Single replacements in an antibody Fv directed at a bacterial DUF3606 domain-containing protein

The binder covered a mostly helical surface of a bacterial DUF3606 domain-containing protein, where aromatic and aliphatic side chains lay among charged ones, with short loop segments alongside. Every statement about binding here rests on computational assessment of predicted structures, and nothing was measured.

Target sequence: MTFHQQEKTMPDDLSNRGGQDRSRINVNEEHEVRYWTEALGVDEETLRKAVAEAGTSAEAVRTFLGKQ

Starting Fv (VH and VL): VH: QVQLVQSGAEVKKPGASVKVSCKGSGYTFTDYFMHWVRQAPGQRLEWIGEIFPSTGKTKYNQKFKGRVTLTVDISASTAYMELSSLRSEDTAVYYCARLTPSGSFDIWGQGTLVTVSS VL: DVVMTQSPLSLPVTPGEPASISCRSSQSLLGSEGYTSLNWYLQKPGQSPQLLIYGVSKRASGVPDRFSGSGSGTDFTLKISRVEAEDVGVYYCMQSDYSPFTFGQGTKVEIK

Predicted starting complex, target first:
């Protein structure tokens, strides 16, 4: 099912897409916050601000953080 | 489709080093931690360490600290694990595996047998 | 390190019958937010491990619904409601809540 309504509070739908791989950051899941703060070398406050300003795309967040 | 493809089997003498490669395809290589796990004959799976490709940040199982180095070549979408000062007990199949934010390894390489013998 | 202990280590099964595998951790895997990174993998003969279950109970993509996971704290279970011939191999639990990540010993499931 390719048209799933995207929810800001939900992770990317890995369960039904198999090999489709587009990284989204869900700051409402603490295990994702832990993953991305470690991956990006930022604290939680900085991560949440970056997602609020740039959206949930991992690429957009990295770009936003690189321009601060 | 998402794939991790590893370099071929290696035979090494004690004291040597080995470098295993892991090429990722079909996904955004820089968005996922790459992990390394090994399995010695008759033993459980053992975590070696992790690297995040875009930052190069690493974390190592203390058991291997000082002997293992994880690196990446982003332009080739390839991760590397180098293990030095090899001993016979390092004989194992070495796997790369992609970690997802759920904390799981959803994609594994095919494994690389490293045999250390005199 | 968190020690993961599986039982049984060997599990001969008759096709069509249920199977159950226990995994216990040496310390609680309750995360601060309630999420537990307890995973199950199947390693079929001659293959790499493949993900079956993540987050205690969530099935990975393509995994049949005859596989289910449950548990909390230190006690976790993988169940196969009706074992099929393709289910043979070694099953591993793994925790990724604490560094280093650690695996159980494995449970070899085989047809008797």
């Amino acid at each position: 099912m390719t048209f799933h309504q995207q929810e800001k509070t939900m992770p990317d739908d890995l369960s039904n897409r198999g090999g489709q791989d587009r990284s989204r950051i869900n700051v409402n899941e603490e295990h994702e916050v832990r993953y991305w703060t470690e991956a990006l070398g930022v604290d939680e406050e900085t991560l949440r601000k970056a997602v609020a300003e740039a959206g949930t795309s991992a690429e957009a967040v990295r770009t936003f953080l690189g321009k601060q | 489709q998402v794939q991790l493809v590893q370099s071929g089997a290696e035979v090494k003498k004690p004291g040597a080093s080995v470098k295993v490669s892991c090429k990722g395809s079909g996904y955004t290589f820089t968005d996922y931690f790459m992990h390394w796990v090994r399995q010695a004959p008759g033993q459980r799976l053992e975590w070696i360490g992790e690297i995040f490709p875009s930052t190069g940040k690493t974390k190592y199982n203390q058991k291997f600290k000082g002997r293992v180095t994880l690196t990446v070549d982003i332009s080739a979408s390839t991760a590397y694990m180098e293990l030095s000062s090899l001993r016979s007990e390092d004989t194992a199949v070495y796997y790369c595996a992609r970690l997802t934010p759920s904390g799981s390894f959803d994609i594994w390489g095919q494994g690389t047998l490293v045999t250390v013998s005199s | 390190d968190v020690v993961m202990t599986q039982s049984p280590l060997s599990l001969p099964v008759t096709p069509g019958e249920p199977a159950s595998i226990s995994c216990r951790s040496s310390q609680s895997l309750l995360g601060s937010e309630g999420y537990t990174s307890l995973n199950w993998y199947l390693q079929k003969p001659g293959q790499s491990p493949q993900l079956l279950i993540y987050g205690v109970s969530k099935r990975a993509s393509g995994v049949p619904d005859r596989f289910s996971g449950s548990g909390s704290g230190t006690d976790f279970t993988l169940k196969i409601s009706r074992v099929e011939a393709e289910d043979v191999g070694v099953y591993y639990c793994m925790q990724s809540d604490y560094s280093p990540f650690t695996f159980g010993q494995g449970t070899k499931v085989e047809i008797k």

Binder residues carry the prefix H: (heavy chain) or L: (light chain) and are numbered sequentially along each chain, not by an antibody scheme. Target residues have no prefix.

In the starting model, target Y35 was surrounded by H:F33, H:L99 and H:P101, and formed hydrogen bonds with the backbones of H:D31, H:F33 and H:L99. Salt bridges joined H:D31 to R62 and H:K59 to E38, while L:E33 and L:Y35 rested against E30 and H31, respectively. Each round tested a replacement against the reference, meaning the best design up to that point.

(1) H:P101E, in CDR-H3, ranked worse than the starting design and was dropped. The proline had nestled against E32, Y35 and W36, whereas the variant could not be placed on the target with confidence. Its contacts were therefore unknown, but a flexible acid was plausibly ill suited to a site bordered by two aromatic rings and another glutamate.

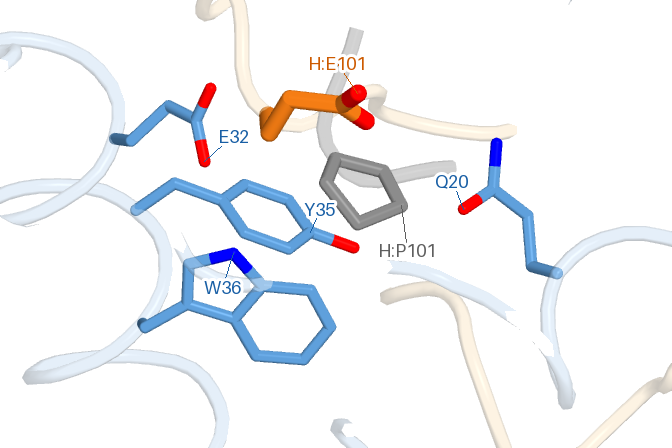
H:P101E with target Q20, E32, Y35 and W36, showing the old side chain in gray, the new one in orange and the target residues in blue. In every panel, a dashed line is a polar contact in that particular model; only those that persist from model to model count as bonds in the text.

(2) With H:S54F, in CDR-H2, predicted affinity rose. The serine had only grazed R62, but the phenylalanine lay against it, and the binder shifted on the target. An aromatic ring offers a broad face to the long arginine side chain, which may explain the gain. This variant became the reference.

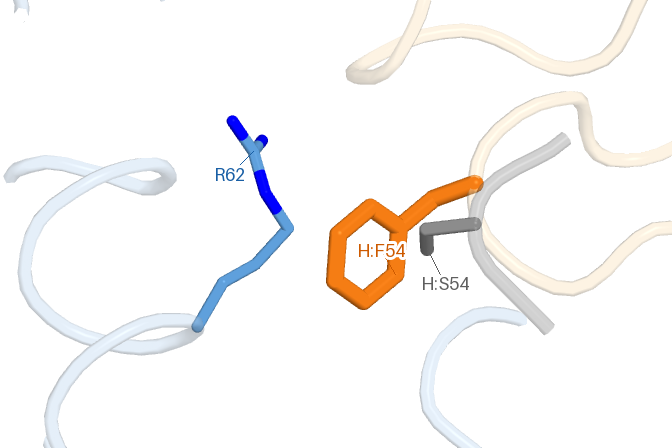
H:S54F beside target R62.

(3) H:F52A, also in CDR-H2, was computed to be favorable. The phenylalanine had rested on A39, while the alanine made only marginal contact with E38. The pose changed, however: H:F54 now reached L40, although H:F33 lost its backbone hydrogen bond to Y35. Removing one bulky ring may have let the nearby ring settle onto more hydrophobic surface. The replacement was carried forward.

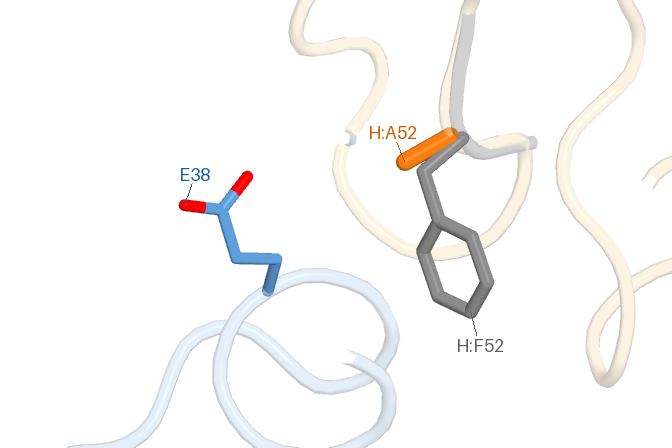
H:F52A near target E38, with the old binder superposed on the new pose.

(4) L:E33D, in CDR-L1, left predicted affinity essentially unchanged. The shorter acid kept the contact with E30 and added a hydrogen bond to the H31 backbone and a salt bridge with R34. A shift in pose also brought H:T55 against L40. These additions earned no clear advantage, perhaps because polar pairings must repay the cost of displacing water. The reference retained its glutamate.

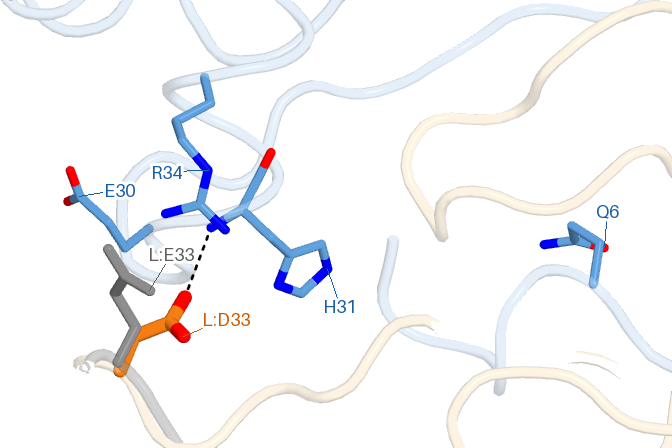
L:E33D with target Q6, E30, H31 and R34.

(5) After H:T30L, in CDR-H1, the modelled interface improved. Leucine packed against R62, which the threonine had scarcely reached, so the longer nonpolar side chain probably covered more of the arginine's aliphatic stem. The binder also moved, gaining a hydrogen bond between the backbones of H:G26 and D21 and a contact between H:T55 and L40, either of which could have contributed. The leucine was kept.

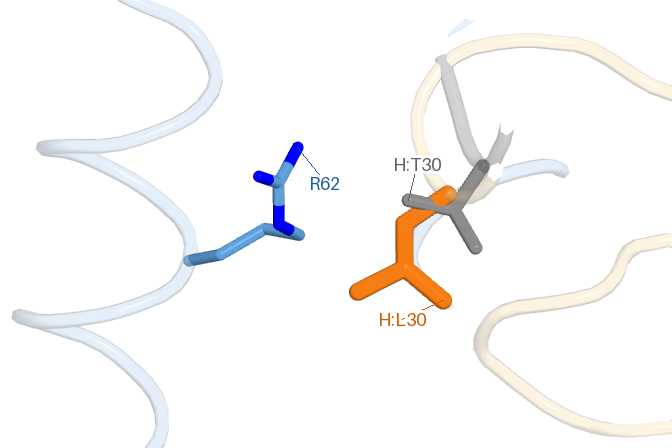
H:T30L next to target R62.

(6) L:Y35F, in CDR-L1, ranked about level with the reference and was not adopted. Both rings lay against target H31, suggesting that the ring supplied this contact and that the tyrosine hydroxyl added little.

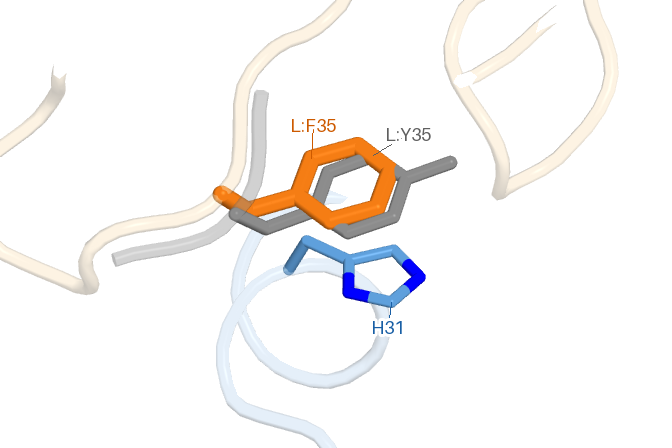
L:Y35F alongside target H31.

(7) H:T28I, in CDR-H1, was computed to be roughly neutral. The threonine had formed a hydrogen bond to the D21 backbone, whereas isoleucine, which has no hydroxyl, merely brushed D21 and R62. That bond thus appeared dispensable, and the added hydrocarbon found little to cover. Threonine stayed in the reference.

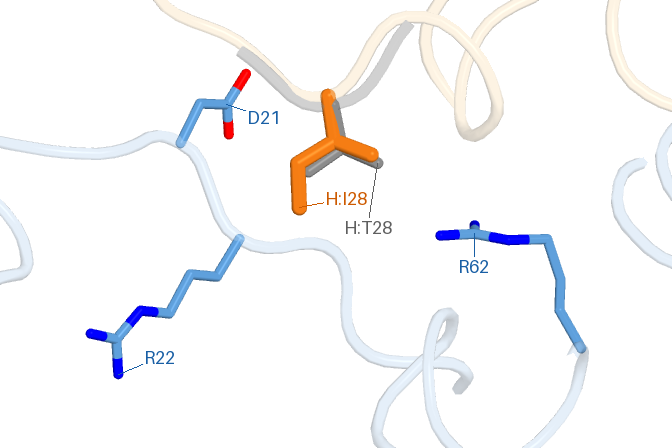
H:T28I with target D21, R22 and R62.

(8) H:F33I, in CDR-H1, gave a better predicted binder and became the new reference. Isoleucine kept the phenylalanine's contacts with Y35, E38 and A39, and the backbone hydrogen bond to Y35 lost in round 3 returned. Elsewhere, H:A52 closed onto A39 and L:D97 formed a salt bridge with R34, while the H:G26 bond to D21 and the H:T55 contact with L40 disappeared. The smaller, branched side chain may have allowed a closer fit to the target helix without giving up nonpolar contact.

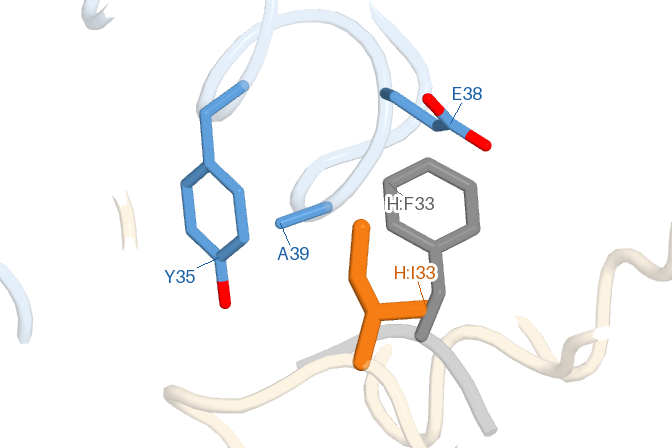
H:F33I with target Y35, E38 and A39.

(9) L:G31F, in CDR-L1, made no appreciable difference to the ranking. Glycine had no persistent partner on the target, and the new ring leaned on R34. The contacts did not reveal why an aromatic ring beside an arginine helped in round 2 but not here. The replacement was set aside.

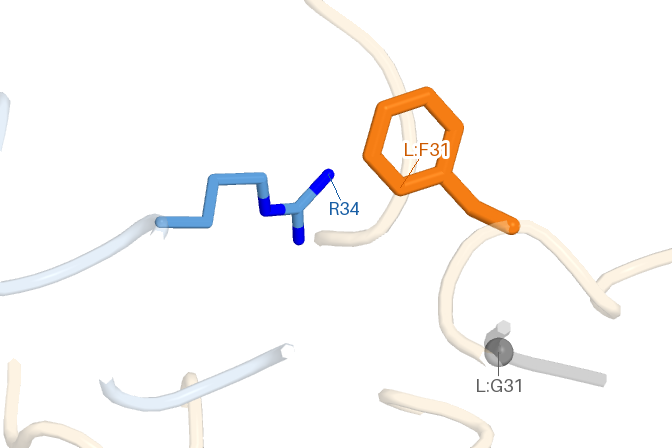
L:G31F beside target R34.

(10) With H:F54N, in CDR-H2, the modelled interface deteriorated. Asparagine exchanged the ring's packing against L40 and R62 for a hydrogen bond to the L40 backbone. The pose shifted, and both the H:A52 contact with A39 and the L:D97 salt bridge with R34 were lost. Since serine and asparagine each ranked below phenylalanine, this position seemed to need a large nonpolar surface more than a small polar group. H:F54 was retained.

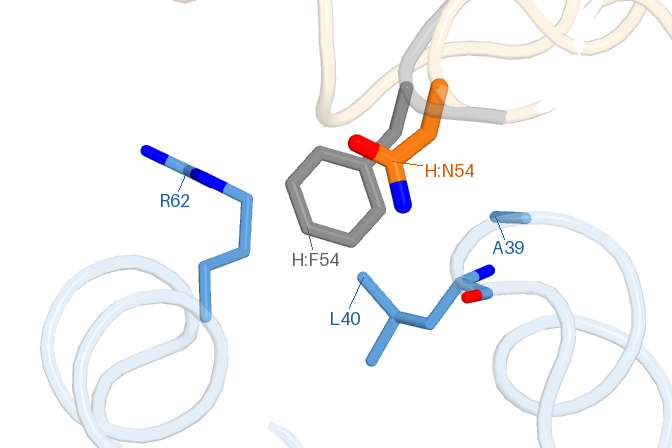
H:F54N with target A39, L40 and R62.

(11) L:D97L, in CDR-L3, produced a comparable predicted binder and was not carried forward. The aspartate had held R34 through a salt bridge and a backbone hydrogen bond, whereas leucine made only glancing contact with it. Together with rounds 4 and 9, this suggested that gaining or losing contact with R34 mattered little.

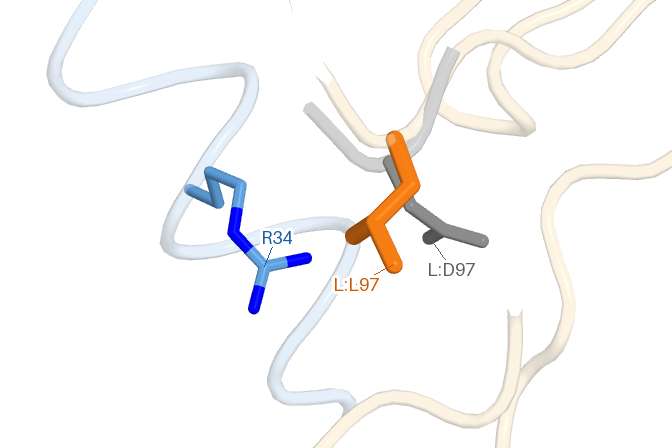
L:D97L near target R34.

(12) On introduction of H:D106Y, in CDR-H3, predicted affinity fell. The aspartate had made no consistent contact with the target, while the tyrosine met Q5, near the target's N terminus, in an altered pose. The added contact did not explain the decline; possibly the aspartate helped to shape the base of the loop carrying H:L99 and H:P101. The reference was left as it was.

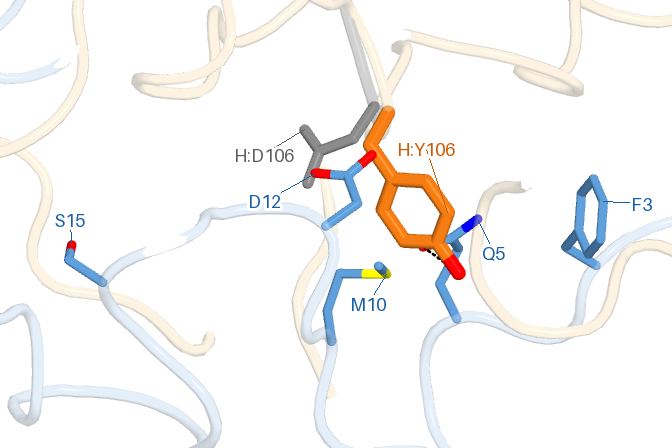
H:D106Y with target F3, Q5, M10, D12 and S15.

(13) H:L99F, in CDR-H3, ranked about the same as the reference. Both residues packed against Y35 and bonded to it through the backbone. The larger ring was apparently accommodated but reached no new partner, and leucine remained.

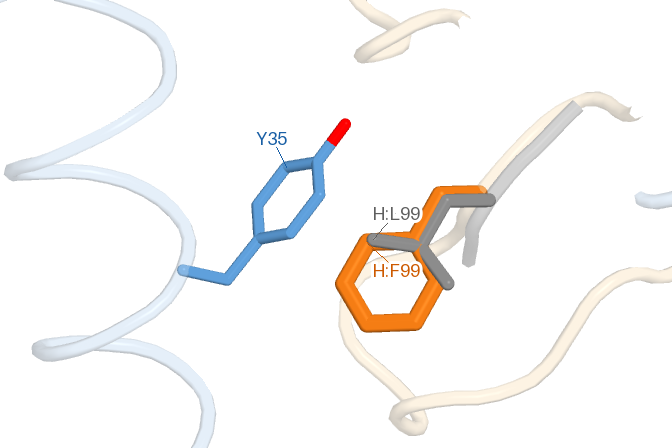
H:L99F next to target Y35.

(14) With L:Y54H, in the light-chain framework, predicted affinity held steady. Neither side chain engaged the target in a sustained way, consistent with a position outside the working interface. The tyrosine was kept.

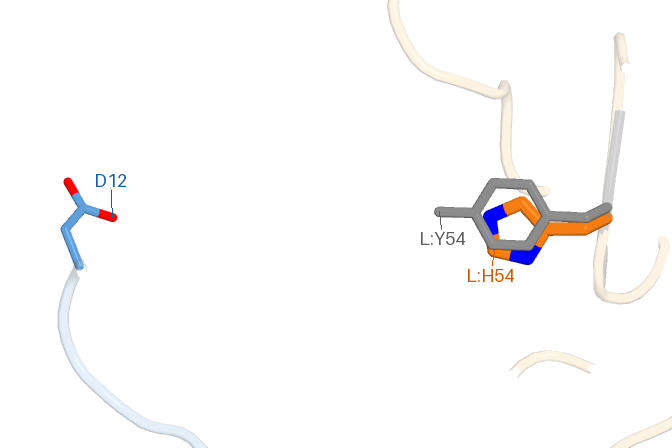
L:Y54H shown with target D12.

(15) H:T55H, in CDR-H2, was computed to be neither clearly favorable nor unfavorable. Threonine had only skimmed A39, L40 and G41. Histidine packed against L40 and G41 and formed hydrogen bonds to the backbones of E38, A39 and G41, at the end of the helix. The cost of desolvating these polar groups may have offset the extra contacts. The replacement was not taken up.

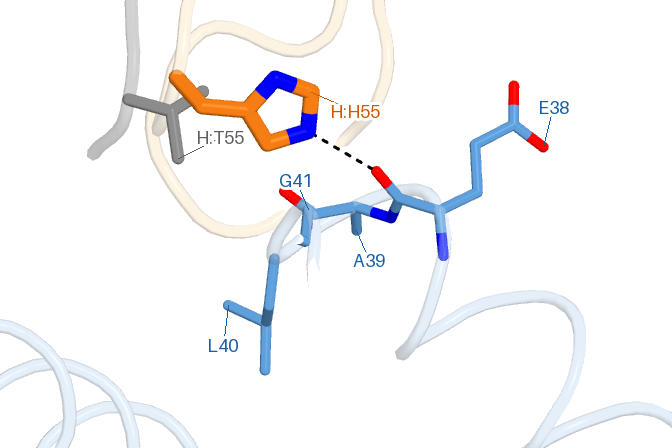
H:T55H with target E38, A39, L40 and G41.

The best design overall was the reference established in round 8, H:T30L+H:F33I+H:F52A+H:S54F. It ranked far better than the starting Fv, and its interface was predicted with confidence.

Final Fv: VH: QVQLVQSGAEVKKPGASVKVSCKGSGYTFLDYIMHWVRQAPGQRLEWIGEIAPFTGKTKYNQKFKGRVTLTVDISASTAYMELSSLRSEDTAVYYCARLTPSGSFDIWGQGTLVTVSS VL: DVVMTQSPLSLPVTPGEPASISCRSSQSLLGSEGYTSLNWYLQKPGQSPQLLIYGVSKRASGVPDRFSGSGSGTDFTLKISRVEAEDVGVYYCMQSDYSPFTFGQGTKVEIK

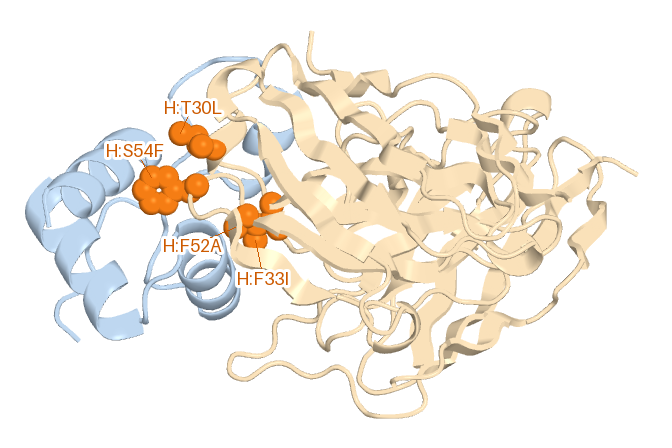
The whole final complex, with the target in pale blue, the binder in pale orange and the side chains that differ from the start as orange spheres.

Taken together, the predictions favored a binder whose heavy chain enclosed target Y35 with nonpolar side chains and backbone hydrogen bonds. Isoleucine was preferred to phenylalanine at H:33, proline was preferred to glutamate at H:101, and either leucine or phenylalanine served at H:99. Around L40 and R62, they favored hydrophobic cover from leucine at H:30 and phenylalanine at H:54, with a small residue at H:52 facing A39. The salt bridges from H:D31 to R62 and from H:K59 to E38 were present in both the starting and final models, but their contribution was not tested.

The models argued against an acid at H:101, a small polar residue at H:54, phenylalanine at H:33 or H:52, and tyrosine in place of H:D106. Extra light-chain contacts with R34 and extra hydrogen bonds from H:55 brought no evident benefit. On this surface, predicted affinity responded more to well-sized nonpolar side chains in the heavy-chain loops than to additional polar contacts.